# Fitting a nanobody to an Arthrobacter DUF1918 protein

How can a binder cover exposed hydrophobic side chains while satisfying the charged groups beside them? This site on a DUF1918 domain-containing protein from Arthrobacter mixes leucine, isoleucine and tryptophan with arginine, histidine and acidic loop residues. The binder is a 118-residue nanobody.

Target sequence: MSLLTATAITRIHDLGMLRRGDEIEAHRNREVHYSGYVEDTAPGLGIVWIRDVSDGRRAILHADEYAIWQISAD

Starting nanobody: EVQLVESGGGLVQAGGSLRLSCAASGFTVSSNLMGWYRQAPGKQRVVVASIDSDGYRYYPDSVKGRFTISRDNAKNTVYLQMNSLKPEDTAVYYCAKKDDANKDKAHWGQGTQVTVSS

The two are predicted to dock like this:
């Protein structure tokens, strides 16, 4: 039972920890607004660029507007 | 040397408009992420608009449809057009640039005060 692998999500406060290709979700008001893969970051401005999985488009996400969660598999 | 100089702030009645300017020197605005941020008394500085080198623009919902970021590459200047202003838009507005050498850093202007009276 407890040995099942689950997708972990980790709250990211320091965008400098994100790397290109990392999978993230952007949450606001308890909803997932964006899901995608990191293309670049500007931690000094609170920005992450992603490739949105829903439409394949590039999006600019600001951490002061969204809670950024990193998606990982164990 | 990177310099960012904001101007265009002032006192305006609710429903009014202002256009902020950010004159940049020491780099090319069209090749950089540029942003407008604001800080109300006792609050954190938060984004109100950004434009990246590809021309992609971002706005939070609180200003979307009312604020427009643009740039004039010939003047190396970034603008924030603010329409339908509300008292809650009262803040110091800052222009910002990503640091080219260290993305953990940013360059900030001195700020320009915007006050919206009811």
């Amino acid at each position: 039972m407890s040995l099942l692998t689950a997708t972990a999500i980790t709250r990211i406060h320091d965008l400098g920890m994100l790397r290109r290709g990392d999978e993230i979700e952007a949450h606001r008001n308890r909803e997932v607004h964006y899901s995608g893969y990191v293309e670049d970051t500007a931690p000094g401005l609170g920005i992450v660029w992603i490739r949105d999985v829903s439409d394949g488009r590039r999006a600019i996400l600001h951490a002061d507007e969204y809670a950024i969660w990193q998606i990982s598999a164990d | 040397e990177v310099q960012l100089v904001e101007s265009g702030g002032g006192l305006v009645q609710a429903g009014g408009s202002l256009r902020l300017s950010c004159a940049a020197s020491g780099f090319t605005v069209s090749s950089n992420l540029m942003g407008w941020y604001r800080q109300a008394p006792g609050k954190q500085r938060v984004v109100v608009a950004s434009i990246d080198s590809d021309g992609y623009r971002y706005y939070p919902d609180s200003v979307k449809g009312r604020f427009t970021i643009s740039r004039d590459n010939a003047k190396n200047t970034v603008y924030l057009q603010m329409n339908s202003l509300k008292p809650e838009d009262t803040a110091v507005y800052y222009c910002a640039k990503k640091d080219d050498a260290n993305k953990d850093k940013a360059h900030w202007g001195q700020g320009t005060q915007v006050t919206v009276s009811s």

All structures and binding outcomes here are computed predictions, not measurements. Numbering is sequential along each chain, without an antibody scheme, and residues belong to the binder unless marked as the target's. Each mutant is compared with the parent sequence, the best design so far, which changes only when a mutant beats it.

## 1. Asp52→Pro

Problem: Asp52 in CDR2 hydrogen-bonds to target Trp49, touches target Ile60 and forms a salt bridge with target Arg58. Would the nanobody bind better or worse with proline?

Solution: Far worse, the prediction says. No reliable pose emerges, but proline can supply neither the charge nor the side-chain hydrogen bond.

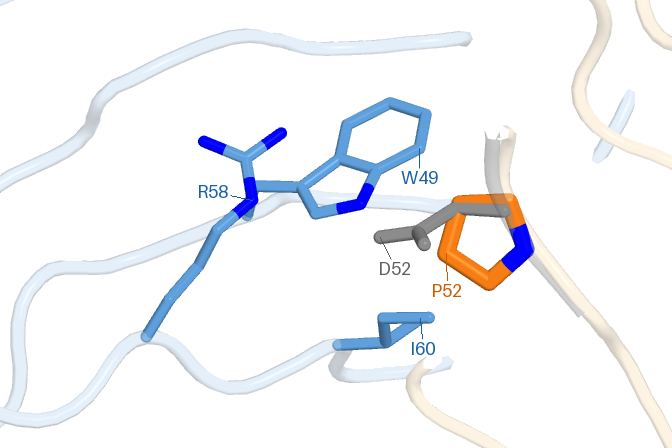
Asp52→Pro overlaid on the parent pose, with the old side chain gray, the new one orange and target Trp49, Arg58 and Ile60 blue. Here and below, any dashes link polar atoms that lie close in one sampled model; only those that persist from model to model count as bonds in the text.

## 2. Ala106→Trp

Problem: Ala106 in CDR3 rests against target Leu45. How does tryptophan affect recognition?

Solution: Predicted recognition suffers. The pose is uncertain, though the large ring may simply lack room beside the target helix.

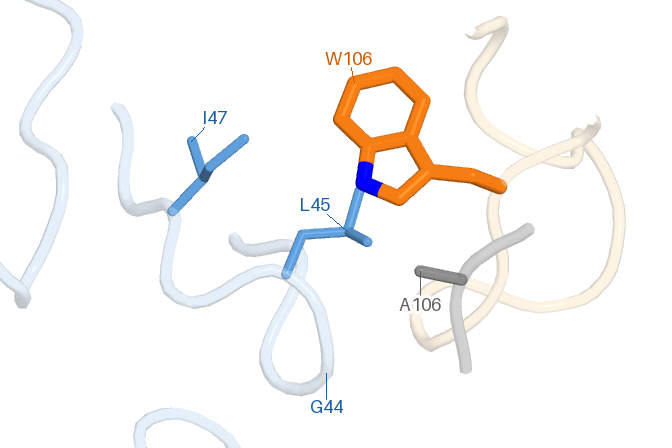
Ala106→Trp beside target Gly44, Leu45 and Ile47.

## 3. Asp52→Ser

Problem: Does swapping Asp52, partner of target Trp49, Arg58 and Ile60, for serine strengthen the hold?

Solution: No, predicted binding weakens, and the new contacts are unclear. Serine is polar but uncharged, so the missing salt bridge is a likely cause.

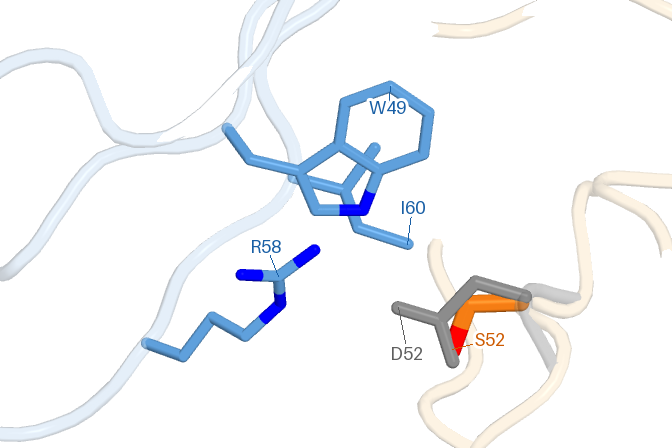
Asp52→Ser overlaid on the parent pose near target Trp49, Arg58 and Ile60.

## 4. Asp52→Gln and Tyr58→Ile

Problem: Asp52 pairs with target Arg58, while Tyr58 in CDR2 covers target Ile60, His62, Glu65 and Tyr66. Do these swaps tighten or loosen the modelled complex?

Solution: They loosen it greatly, leaving no dependable pose. Lost charge and lost aromatic surface could both contribute.

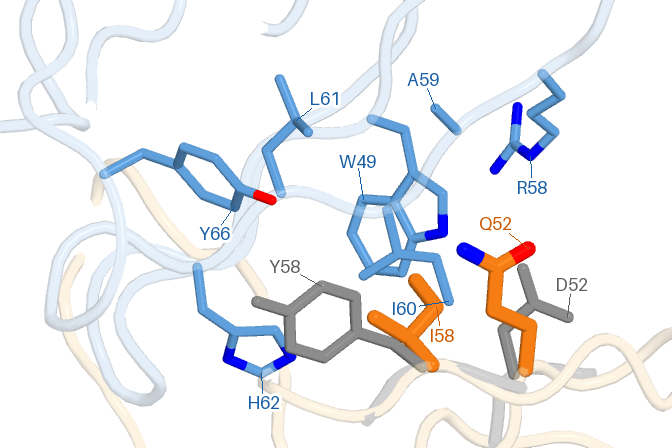
Asp52→Gln and Tyr58→Ile overlaid on the parent pose near target Trp49, Arg58, Ile60 and His62.

## 5. Ser50→Trp and Asp52→Phe

Problem: Ser50 hydrogen-bonds to target His62, and Asp52 to target Trp49. Is this mutant affinity-enhancing, affinity-reducing or neutral?

Solution: Strongly affinity-reducing, by prediction. Its placement is unresolved, but bulky rings probably crowd the target strands while removing polar bonds.

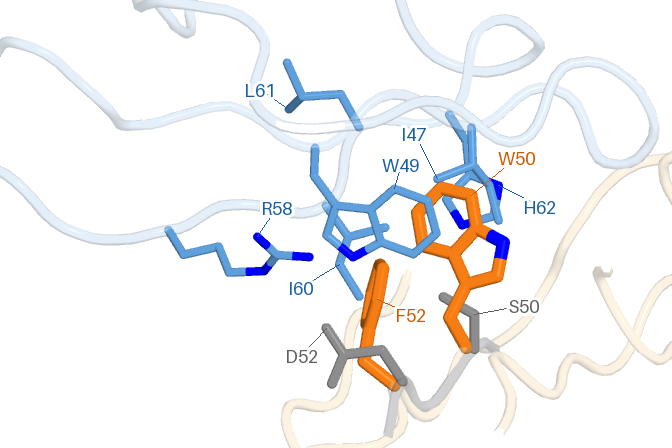
Ser50→Trp and Asp52→Phe overlaid on the parent pose near target Trp49, Arg58 and His62.

## 6. Asp104→Tyr

Problem: Asp104 in CDR3 only grazes target Gly16, Pro43 and Gly44. Would binding be better or worse with tyrosine?

Solution: Better in the model, and the swap joins the parent sequence. Tyr104 hydrogen-bonds to target Asp14 and lies against target Asp14, Gly16 and Pro43. It plausibly helps by adding contact surface and removing a negative charge near another.

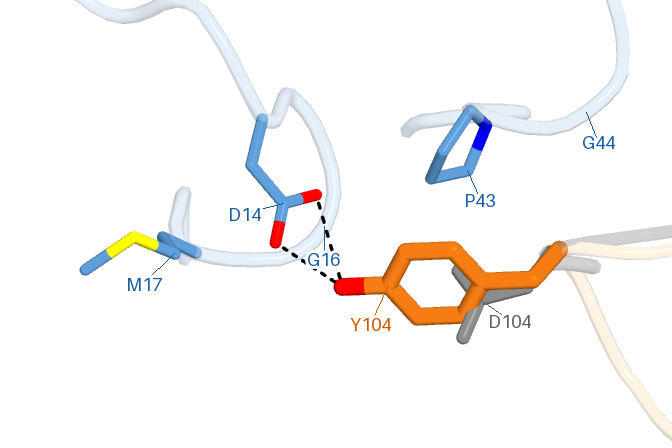
Asp104→Tyr beside target Asp14, Gly16 and Pro43.

## 7. Lys98→Ser

Problem: Lys98 in CDR3 touches target Ala42. What does serine do to recognition?

Solution: Predicted recognition looks essentially the same. Ser98 meets target Leu45 while Leu33 loses contact with it, perhaps an even trade.

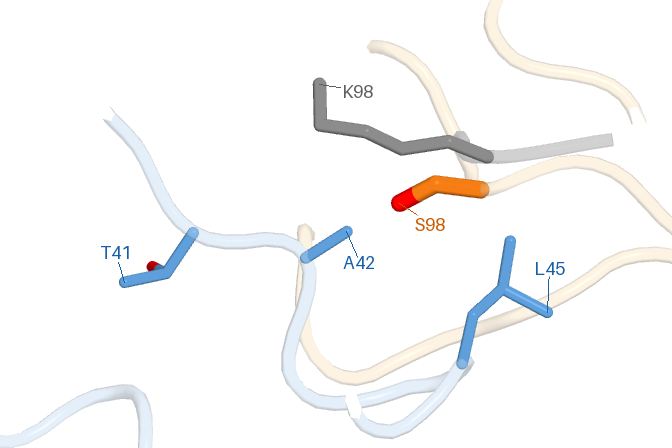
Lys98→Ser beside target Thr41, Ala42 and Leu45.

## 8. Tyr59→Lys

Problem: Tyr59 in CDR2 scarcely reaches target Glu65. Does lysine strengthen the hold?

Solution: No, computed binding stays roughly where it was. Tyr58 gains packing against target Glu65, but Lys59 finds no lasting partner, suggesting a peripheral position.

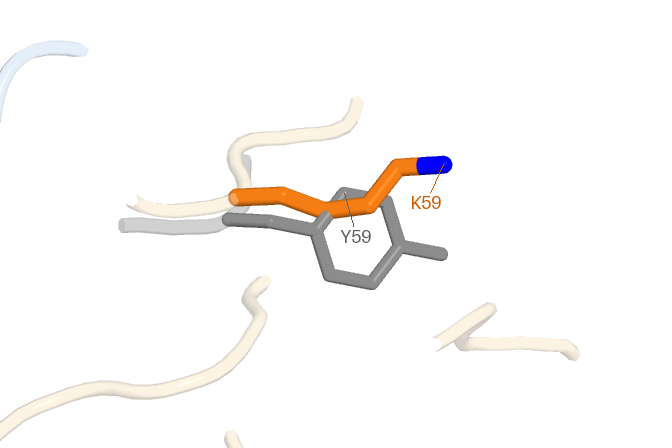
Tyr59→Lys, with no target residue near enough to draw.

## 9. Leu33→Gln and Tyr58→Ser

Problem: Leu33 in CDR1 sits on target Leu45, Ile47 and Trp49. Tyr58 covers target Ile60 and His62 and here hydrogen-bonds to target Glu65. Do these swaps tighten or loosen the modelled complex?

Solution: They loosen it greatly. No trustworthy pose results, but both swaps remove nonpolar surface that probably helps bury the target's hydrophobic side chains.

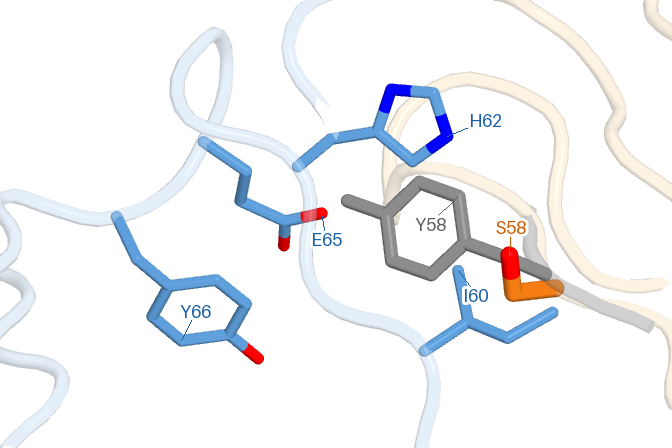
Tyr58→Ser overlaid on the parent pose near target Ile60, His62, Glu65 and Tyr66.

## 10. Leu33→Ile

Problem: Leu33 contacts target Leu45, Ile47 and Trp49. Is its isomer affinity-enhancing, affinity-reducing or neutral?

Solution: Affinity-enhancing, by prediction, so Ile33 is carried forward. It keeps the same partners, while Tyr58 trades its hydrogen bond to target Glu65 for packing. Branching nearer the backbone may fit the patch better, though the contacts do not establish this.

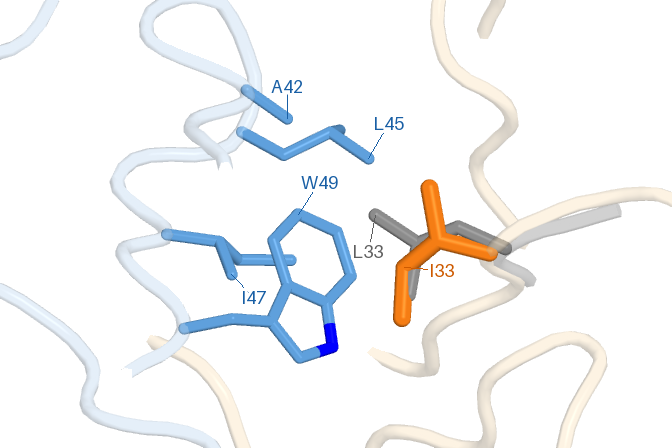
Leu33→Ile beside target Leu45, Ile47 and Trp49.

## 11. Asp52→Ile

Problem: Asp52 makes polar links to target Trp49 and Arg58 and touches target Ile60. Would binding be better or worse with isoleucine?

Solution: Far worse, as computed. Ile52 touches these residues without the hydrogen bond or salt bridge, and Tyr58 loses contact with target Glu65. Packing apparently cannot replace the carboxylate.

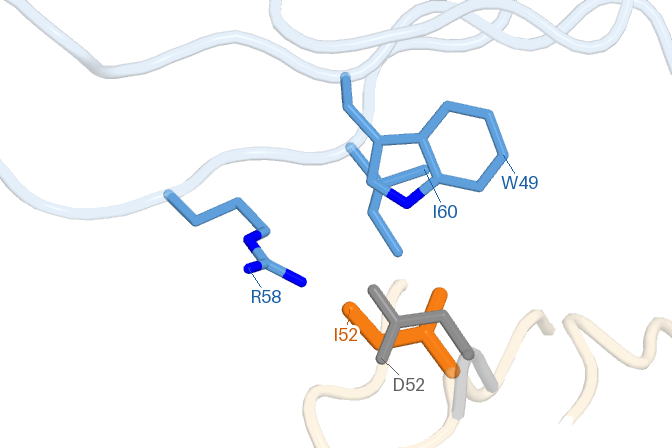
Asp52→Ile beside target Trp49, Arg58 and Ile60.

## 12. Lys105→Ser

Problem: Lys105 in CDR3 just brushes target Gly44. How does serine affect recognition?

Solution: Predicted recognition hardly changes. Ser105 stays equally marginal, and a new hydrogen bond from Lys103 to the backbone of target Gly16 brings no evident benefit.

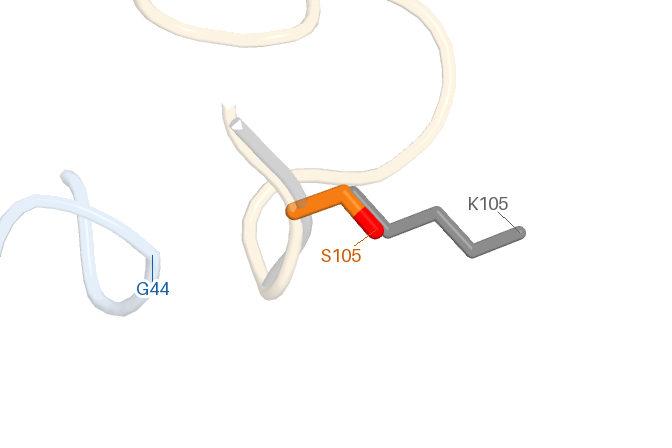
Lys105→Ser beside target Gly44.

## 13. Lys103→Leu and Tyr104→Asp

Problem: Lys103 touches target Pro43 and shares a backbone hydrogen bond with target Gly44. Tyr104 engages target Asp14, Gly16 and Pro43. Do these swaps strengthen the hold?

Solution: No, predicted binding gets much weaker, with no settled pose. Undoing the favorable tyrosine swap probably contributes, while the leucine's share is unknown.

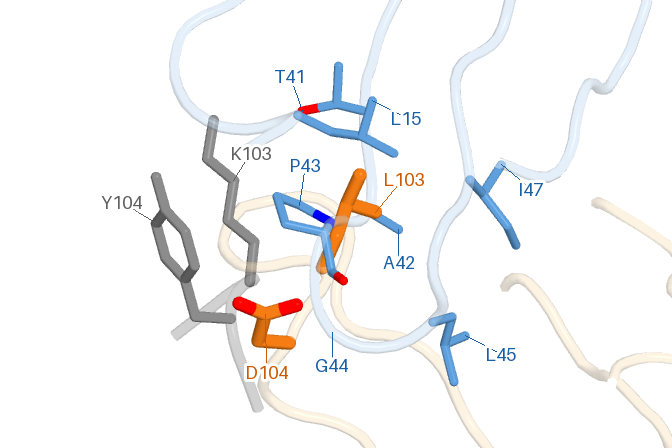
Lys103→Leu and Tyr104→Asp overlaid on the parent pose near target Pro43, Gly44 and Leu45.

## 14. Ile33→Leu and Ser50→Thr

Problem: Ile33 covers target Leu45, Ile47 and Trp49, and Ser50 hydrogen-bonds to target His62. Do these swaps tighten or loosen the modelled complex?

Solution: They loosen it. Leu33 keeps those partners, while Thr50 gives up the hydrogen bond and touches target Ile47. Leucine already ranks below isoleucine, so threonine's own cost is uncertain.

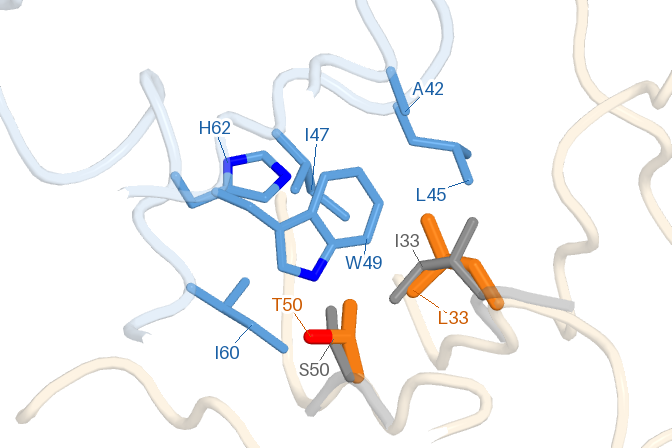
Ile33→Leu and Ser50→Thr beside target Leu45, Ile47, Trp49 and His62.

## 15. Lys98→Asp

Problem: Lys98 leans on target Ala42. Is reversing its charge affinity-enhancing, affinity-reducing or neutral?

Solution: Neutral, by prediction. Asp98 touches target Ala42 and Leu45. With lysine, serine and aspartate faring alike, charge seems unimportant here.

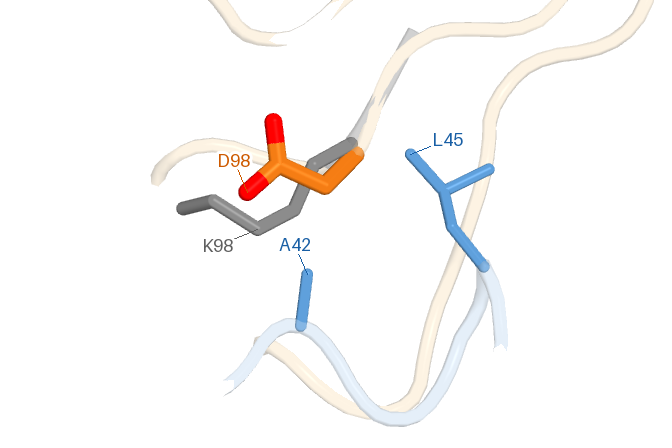
Lys98→Asp beside target Ala42 and Leu45.

## 16. Asp54→Asn and Arg57→Thr

Problem: In CDR2, Asp54 only skims target Arg58, as Arg57 does target Ile60. Would binding be better or worse after both swaps?

Solution: Better in the model, and both enter the parent sequence. The new residues remain just as peripheral, so contacts do not explain the gain, and neither swap can be credited alone.

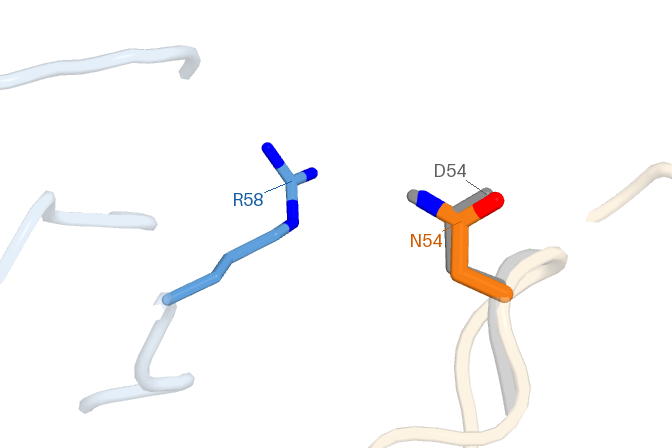
Asp54→Asn beside target Arg58.

## 17. Tyr58→Leu and Ala96→Met

Problem: Tyr58 lies across target Ile60, His62, Glu65 and Tyr66, while Ala96 in CDR3 hardly meets target Leu45. What do these swaps do to recognition?

Solution: Predicted recognition suffers badly, and the geometry is uncertain. Leucine may cover less than the flat ring, methionine may crowd its surroundings, or both.

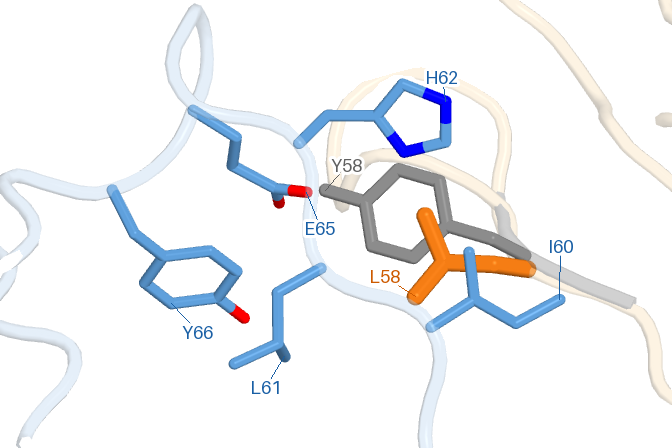
Tyr58→Leu beside target Ile60, His62, Glu65 and Tyr66.

## 18. Tyr56→Val

Problem: Tyr56 in CDR2 rests on target Arg58 and Ile60. Does valine strengthen the hold?

Solution: Yes, it strengthens predicted binding and is kept. Val56 touches the same residues, so a compact side chain may sit more comfortably on this strand.

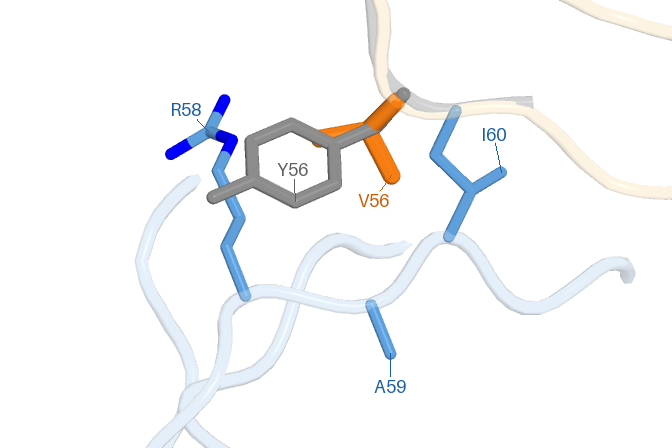
Tyr56→Val beside target Arg58, Ala59 and Ile60.

## 19. Asp52→Arg and Tyr58→Phe

Problem: Asp52 bonds with target Trp49 and Arg58, and Tyr58 covers target Ile60, His62 and Tyr66. Do these swaps tighten or loosen the modelled complex?

Solution: They loosen it greatly, giving no credible pose. Arg52 would likely repel target Arg58, and the effect of losing the tyrosine hydroxyl cannot be separated out.

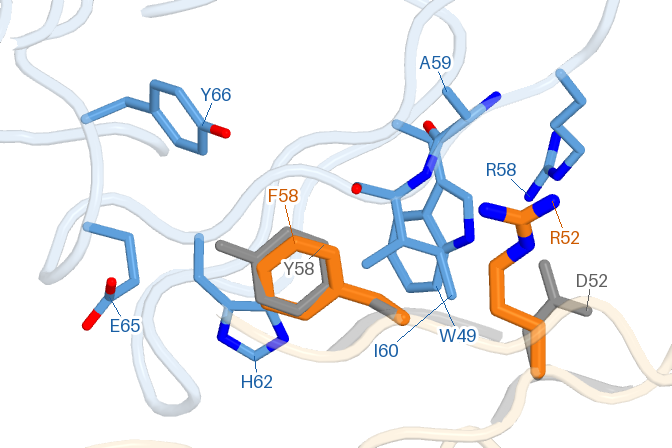
Asp52→Arg and Tyr58→Phe overlaid on the parent pose near target Trp49, Arg58, His62 and Tyr66.

## What this target wants

The best design is mutant 18, carrying Leu33→Ile, Asp54→Asn, Tyr56→Val, Arg57→Thr and Asp104→Tyr. Its interface is confidently modelled, and its predicted binding is far better than the start's.

Final sequence: EVQLVESGGGLVQAGGSLRLSCAASGFTVSSNIMGWYRQAPGKQRVVVASIDSNGVTYYPDSVKGRFTISRDNAKNTVYLQMNSLKPEDTAVYYCAKKDDANKYKAHWGQGTQVTVSS

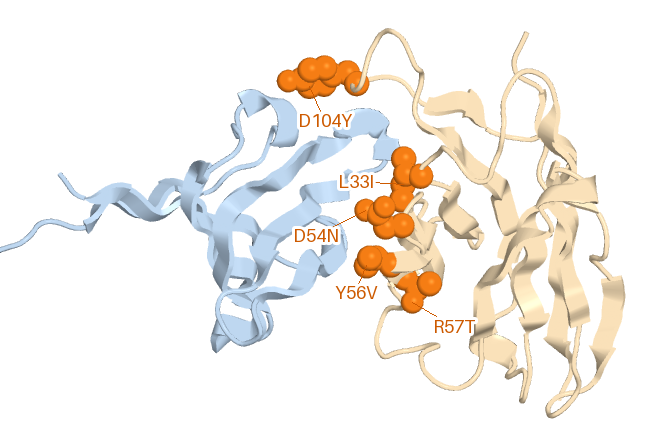
The final complex, with the target pale blue, the binder pale orange and side chains that differ from the start as orange spheres.

Along the target's strands, the predictions favor aspartate at binder position 52, facing target Trp49 and Arg58, and compact, hydrophobic valine at 56. Small, polar Ser50 and aromatic Tyr58 look worth keeping beside target His62, although they are only ever changed alongside other swaps. Asn54 and Thr57 are favored as a pair.

Around the target's Leu45 helix, the predictions favor isoleucine at 33 on the hydrophobic patch and tyrosine at 104 reaching target Asp14, while the backbone of Lys103 bonds to target Gly44. Untested framework residues complete the interface: Tyr37 and Trp108 meet target Leu45, Val47 meets target His62 and Asp64, and Asp61 pairs with target Arg28.

Positions 59, 98 and 105 tolerate the swaps tried. The predictions argue against replacing Asp52, putting a bulky ring at 106, or stripping hydrophobic surface from 33 and 58 together.